The target was a DUF427 domain-containing protein from Alphaproteobacteria.

Target sequence: MPTTTATKSNTAPGFARKPEHVVAFRPADKRVTVKLGGEVIAESNRAVLCEQSGHDPVYYVPMTDTRASLFRPTDTRSYCPFKGNASYWSVTAGGVTGRDVAWSYDLPYDEALPIRGHVAFYPNRVDSIDID

Starting minibinder sequence: MSEAALEKMKKFIEEFKDEEDKELIKKGMEEIKKTYSSAEDVYNAMINQESVLKEAKRKGIKLTPEEFAKKALDYFDNGLPQ

In silico complex, binder last:
């Protein structure tokens, strides 16, 4: 009598090669404001902070806290063995278009599920990322 | 091993319109194969060549195939920066 179907895990393969590598996610407990073209394109008090071995911390904001109508997906891709496949976004605001200014992991590995539905930004491709 | 991954590698290369870019991606793939033999590993590392290429163009930097592959492998081995 199968009343429960086992789900397959989606384990990040990078940890098998580098078991010492750390990727940690926690509530940022800060307000994150992102501006482009003089306009706020994202503002959130629900950001997730990602801390990863060898890299600067990254703030991931929920997509629902962005001006989503300004975001356009691009065909750029990248792969992280700890998080999964990244998709990229361009944003147009205030007469300025920032190409590939943001990324998201739409189907992340299990270890990165906290950032599913979130987006992060390159600091050097937007006007500012303010953390309060 | 995986015919799906080999087909993905071919498709990835053919998505580039500029022939100079396509040639750099192919040479980068051969460099990656010096480190990884499985088609899935090579393909996943190759994905990062696109972001490396776009960043190099944004900065006006030219990379040799070896430098190009090394940066893509660094992301594959150590995770994406940020």
């Amino acid at each position: 009598m199968p009343t429960t179907t086992a789900t397959k895990s989606n384990t990040a393969p990078g940890f098998a090669r580098k078991p010492e590598h750390v990727v940690a996610f926690r509530p940022a407990d800060k307000r994150v404001t992102v501006k482009l073209g003089g306009e706020v394109i994202a503002e959130s008090n629900r950001a997730v902070l990602c801390e990863q071995s060898g890299h600067d911390p990254v703030y991931y904001v929920p997509m629902t806290d962005t001006r989503a109508s300004l975001f356009r997906p691009t065909d750029t891709r990248s792969y992280c063995p700890f998080k999964g496949n990244a998709s990229y976004w361009s944003v147009t605001a205030g007469g300025v278009t920032g190409r590939d200014v943001a990324w998201s992991y739409d189907l992340p590995y299990d270890e990165a599920l906290p950032i599913r539905g979130h987006v992060a930004f390159y600091p050097n491709r937007v006007d500012s990322i303010d953390i309060d | 091993m995986s015919e799906a991954a080999l087909e993905k590698m071919k498709k990835f290369i053919e998505e580039f319109k500029d022939e100079e870019d396509k040639e750099l991606i192919k040479k980068g793939m051969e460099e990656i194969k010096k480190t990884y033999s499985s088609a899935e590993d090579v393909y996943n590392a190759m994905i990062n060549q696109e972001s490396v290429l776009k960043e190099a163009k944004r900065k006006g930097i030219k990379l040799t195939p070896e430098e190009f592959a090394k940066k893509a492998l660094d992301y594959f081995d150590n995770g994406l920066p940020q």

All structures and binding outcomes here were predicted by a model, and none was measured experimentally.

## Round 1: position 80

The binder replacement L80->K ranked about level with the starting design, which remained the running best. In the binder's C-terminal loop, leucine had rested against target S78, Y79 and C80. Lysine lost the Y79 contact but kept the others, along with a backbone hydrogen bond to target Q52, perhaps because its long aliphatic stem could stand in for leucine.

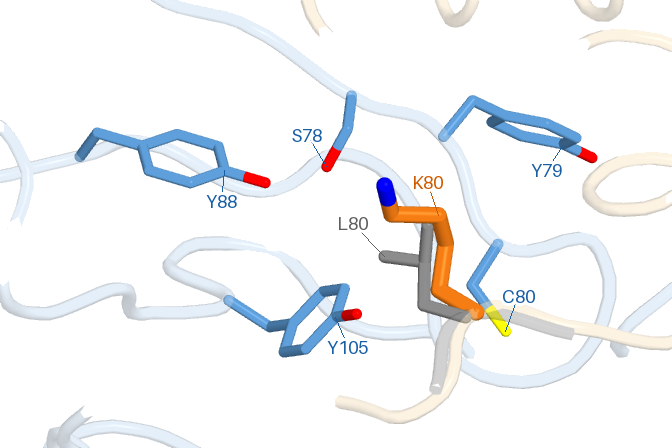
Binder L80->K near target S78, Y79 and C80, with the old side chain in gray, the new one in orange and target residues in blue. Here and below, any dashes link polar atoms that lie close in one sampled model; the discussion ignores those that don't recur across predictions.

## Round 2: position 54

K54->S made no appreciable difference to the ranking and was not kept. The lysine, on binder helix 3, had formed a salt bridge with target D75 and both hydrogen-bonded to and lain against T76. Serine traded these for a hydrogen bond to target D100, while binder E50 met target T76 and no longer sat near the like-charged D75. These gains may have offset the losses.

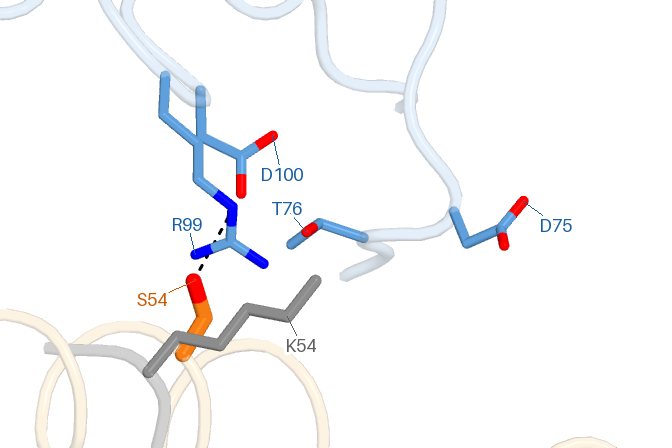
Binder K54->S with target D75, T76, R99 and D100.

## Round 3: positions 55, 78 and 81

E55->D/N78->T/P81->S scored far below the running best. Previously, binder E55 had paired with target R125, binder N78 had hydrogen-bonded to target K18 and H55, and binder P81 had leaned on that same histidine. The variant could not be placed reliably on the target, so the loss could not be traced to any one replacement.

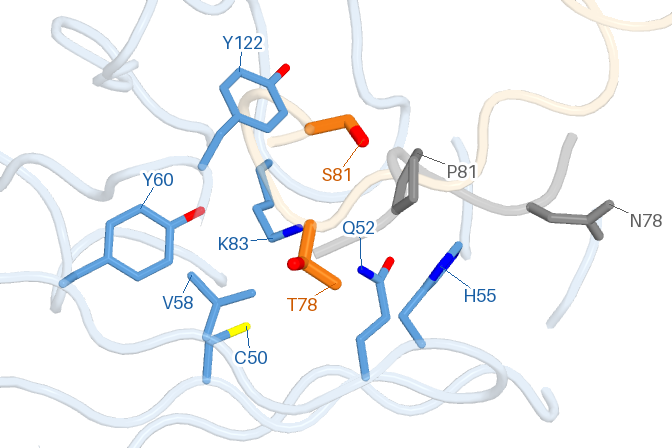
Binder N78->T/P81->S, laid onto the earlier design's pose, near target Q52, H55 and Y122.

## Round 4: position 76

In silico, F76->S underperformed the running best by a wide margin. The phenylalanine, on binder helix 4, had covered target R17 and Y79, whereas serine only grazed target P81. The salt bridge from binder D41 to target R17 also disappeared. Arginine and tyrosine both offer flat faces to an aromatic ring, and a small polar side chain probably left them uncovered.

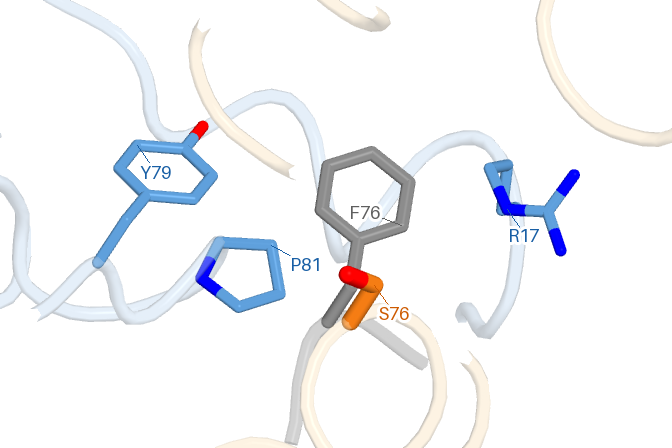
Binder F76->S beside target R17, Y79 and P81.

## Round 5: positions 12, 48 and 81

F12->E/N48->F/P81->D ranked far worse than the running best. Binder F12, on helix 1, had touched target R77, and binder P81 had touched target H55. Binder N48, on helix 3, had lain against target Y79 and hydrogen-bonded to its backbone, a bond that a phenylalanine side chain cannot make. That was one plausible cause, but the variant gave no trustworthy binding geometry, and the effects could not be separated.

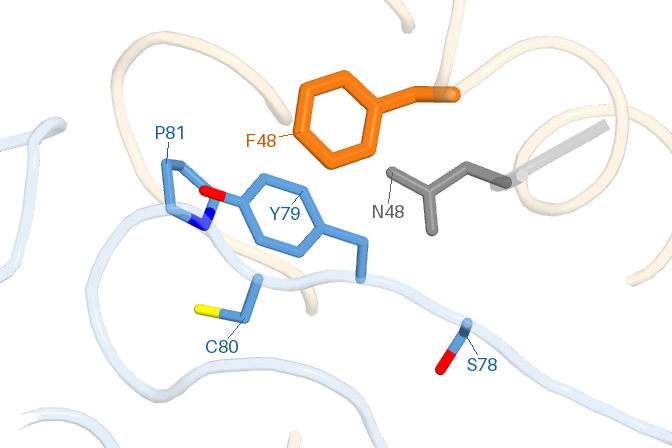
Binder N48->F with target S78, Y79, C80 and P81.

## Round 6: positions 47, 50 and 54

By the score, I47->M/E50->D/K54->H was greatly inferior to the running best. On binder helix 3, methionine kept isoleucine's contacts with target R77 and Y79 but lost S78. The shorter aspartate touched target T76 and gave up glutamate's salt bridge and hydrogen bond to R77. Histidine left target D75 and T76 for R125.

Elsewhere, binder F12 and E15 lost their interactions with target R77, and binder E55 lost its salt bridge to target R125. The looser hold around R77 may have mattered, though no replacement was isolated.

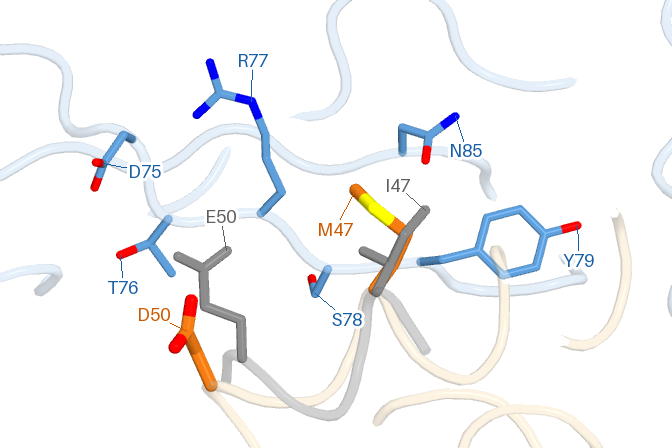
Binder I47->M/E50->D alongside target T76, R77, S78 and Y79.

## Round 7: position 51

S51->F ranked far better than the starting design and became the running best. Serine, on binder helix 3, had only brushed target R77, S78 and Y88, whereas phenylalanine settled against T76, S78 and Y88. The ring apparently filled space that serine had left open, burying surface beside the target tyrosine. Binder E15 lost its salt bridge to target R77, and binder E50 was no longer close to the like-charged target D75.

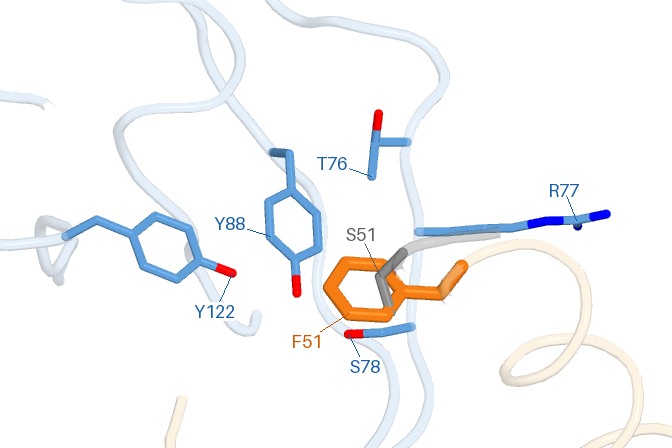
Binder S51->F among target T76, R77, S78 and Y88.

## Round 8: position 58

Made on the design carrying F51, R58->E scored about the same as the running best and was set aside. The arginine, on binder helix 3, had hydrogen-bonded to the backbone of target R99 and lain against R125 despite their shared charge. Glutamate sat near the acidic target D100 instead, and binder E55 lost its salt bridge to target R125. Reversing the charge seemingly exchanged one repulsion for another.

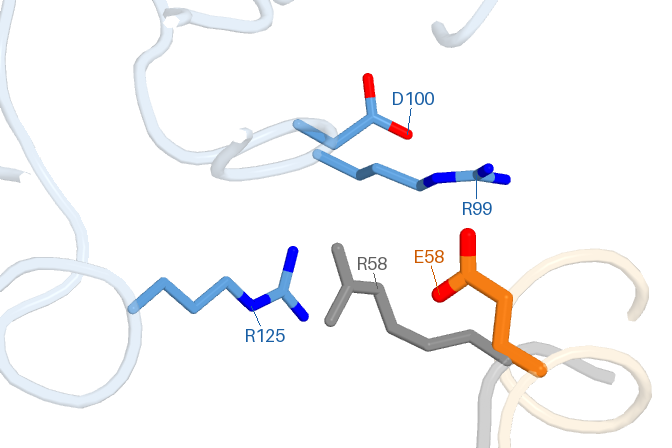
Binder R58->E with target R99, D100 and R125.

## Round 9: positions 44, 47 and 78

N44->F/I47->Q/N78->Q heavily underperformed the running best in silico. Binder F44 met target Y79 as asparagine had, but binder Q47 lost isoleucine's contacts with target R77, S78 and Y79 and scarcely reached N85. Binder Q78 exchanged a hydrogen bond to target K18 for a backbone one to H55. Binder E50 also lost its salt bridge to target R77. New contacts from binder F76 and D77 evidently did not compensate, and this round alone could not apportion the loss.

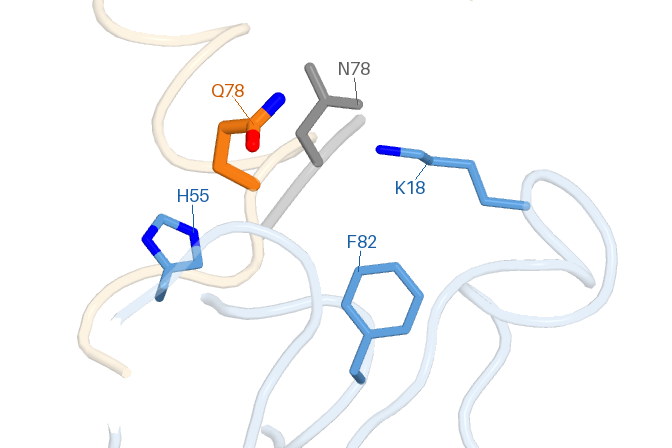
Binder N78->Q near target K18, H55 and F82.

## Round 10: position 51

With F51->N, the design scored far below the running best. Asparagine made only glancing contact with target R77, Y88 and Y122, where the ring had fitted closely against T76, S78 and Y88. The salt bridge from binder E15 to target R77 returned without rescuing the design. Like the comparison with serine, this suggested that filling the site mattered more than that charge pair.

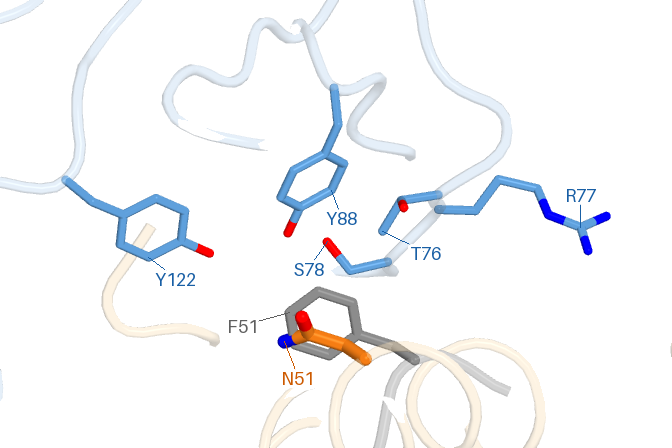
Binder F51->N among target T76, S78, Y88 and Y122.

## Round 11: position 47

On its own, I47->Q ranked worse than the running best. Glutamine made a hydrogen bond to target N85 but abandoned the R77, S78 and Y79 stretch, which the branched, nonpolar isoleucine probably covered better. The decline was smaller than in round 9, implying that the other replacements there had added to the damage.

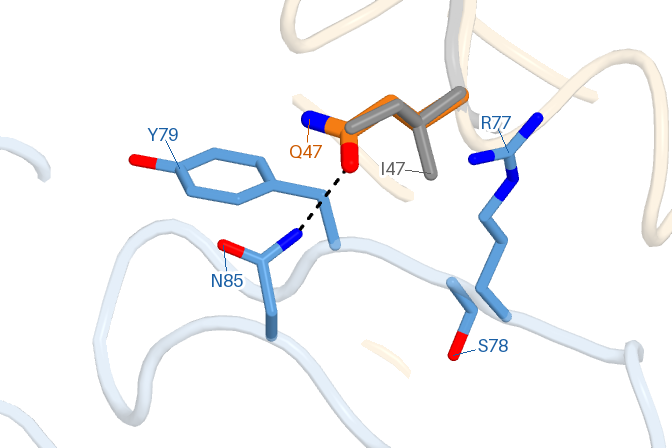
Binder I47->Q with target R77, S78, Y79 and N85.

## Round 12: position 41

D41->L was inferior to the running best by the score. The aspartate, on binder helix 3, had formed a salt bridge with target R17, while leucine found no lasting partner. Binder D77 took over the pairing with R17, and binder I47 lost contact with target Y79. A negative charge at position 41 thus seemed useful even when another acid could reach the arginine.

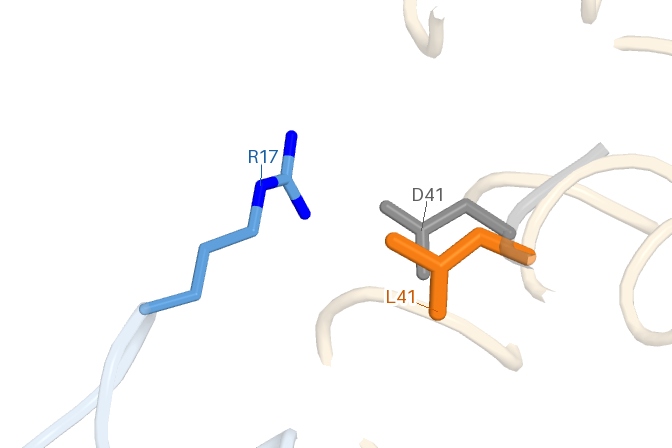
Binder D41->L beside target R17.

## Round 13: position 48

N48->Y ranked far worse than the running best. Asparagine had lain against target Y79 and hydrogen-bonded to its backbone, whereas the tyrosine variant had no dependable placement on the target. This echoed round 5, now with position 48 changed alone. A compact amide probably suited the close approach to the target backbone, where an aromatic ring could neither fit nor bond in the same way.

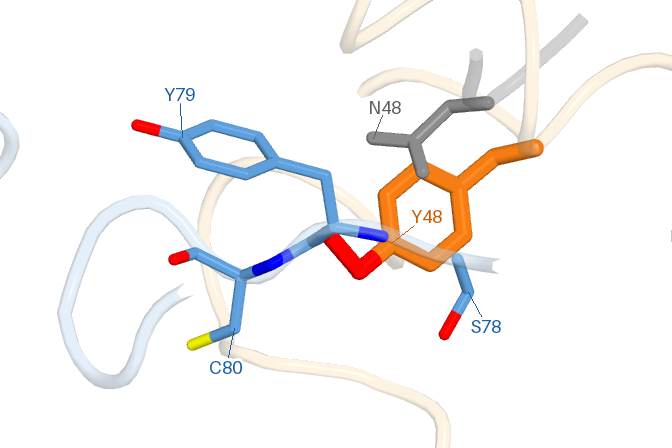
Binder N48->Y with target S78, Y79 and C80.

## Round 14: positions 44, 51 and 81

The combination N44->Q/F51->H/P81->A scored far below the running best. Binder Q44 still touched target Y79, and binder A81 still touched target H55. Binder H51 stayed against target S78 and Y88 and added a hydrogen bond to Y88, but lost T76. A smaller, more polar ring may have filled the site less well, although these modest contact changes did not explain so large a drop or single out a cause.

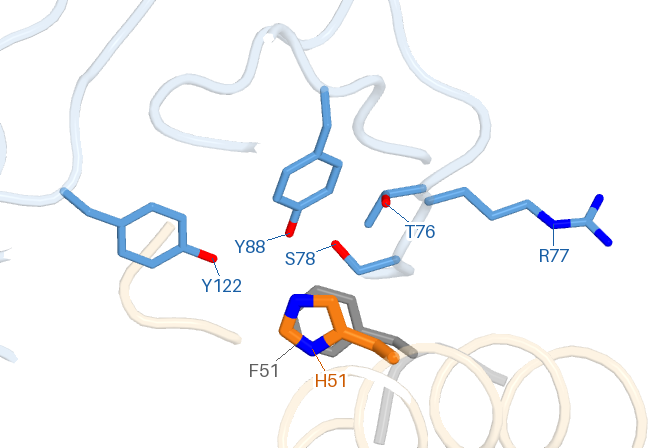
Binder F51->H among target T76, S78 and Y88.

## Round 15: position 80

L80->P outperformed the running best in silico and was carried forward with F51. Leucine had by then been touching target C80, with a backbone hydrogen bond to Q52. Proline lay against target S78, Y79 and C80, and its backbone bonded to H55 instead. Binder P81 gained a backbone hydrogen bond to target Y122, and binder Q82 gained hydrogen bonds to target W103 and Y105. Unlike leucine or lysine, proline restricts the backbone, which may have held the tail in a shape suited to this surface.

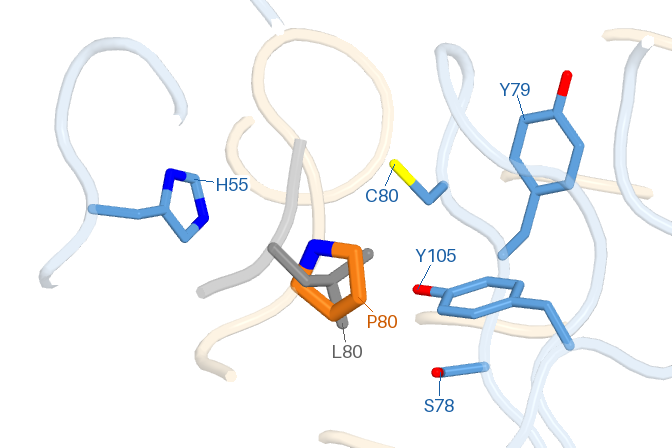
Binder L80->P near target H55, S78, Y79, C80 and Y105.

## Round 16: positions 5, 32 and 43

A5->N/I32->F/Y43->K scored above the running best and replaced it. Binder positions 5 and 32, on helices 1 and 2, had no persistent target contact before or after. On helix 3, Y43 had skimmed target R77, and lysine made no stable contact. Binder E50 lost its salt bridge to target R77, while binder F76 and P80 lost contact with target R17 and Y79, respectively. The contacts did not explain the gain, which might have arisen within the binder's own fold.

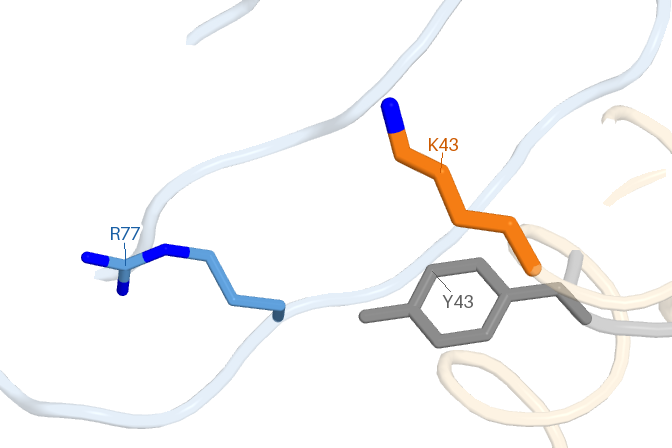
Binder Y43->K beside target R77.

## The resulting design

The best design overall came from round 16. It carried A5->N/I32->F/Y43->K/S51->F/L80->P, ranked far better than the start and had a confidently predicted interface.

Final sequence: MSEANLEKMKKFIEEFKDEEDKELIKKGMEEFKKTYSSAEDVKNAMINQEFVLKEAKRKGIKLTPEEFAKKALDYFDNGPPQ

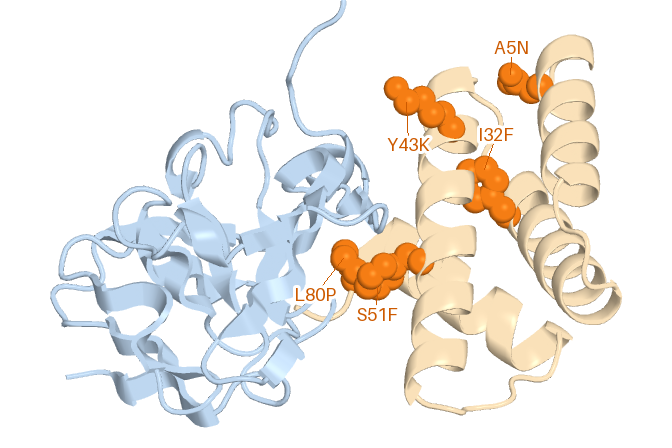
The whole final complex, with the target in pale blue, the binder in pale orange and side chains that differ from the start as orange spheres.

## What the predictions favored

The predictions favored close coverage of the target stretch from T76 to C80, together with nearby Y88. On binder helix 3, that meant phenylalanine at 51, a branched nonpolar isoleucine at 47 and a compact asparagine at 48 to bond with the backbone of target Y79. An aromatic ring at binder position 76 covered that same tyrosine, and an acid at 41 paired with target R17. Proline was preferred at binder position 80, with the tail beyond it hydrogen-bonding to target Y88, W103, Y105 and Y122.

Binder positions 54 and 58 were more forgiving, accepting serine and glutamate, respectively, with little change. The binder choices to avoid, judged from single replacements, were small polar residues at 51 or 76, glutamine at 47, a bulky tyrosine at 48 and leucine in place of the acid at 41.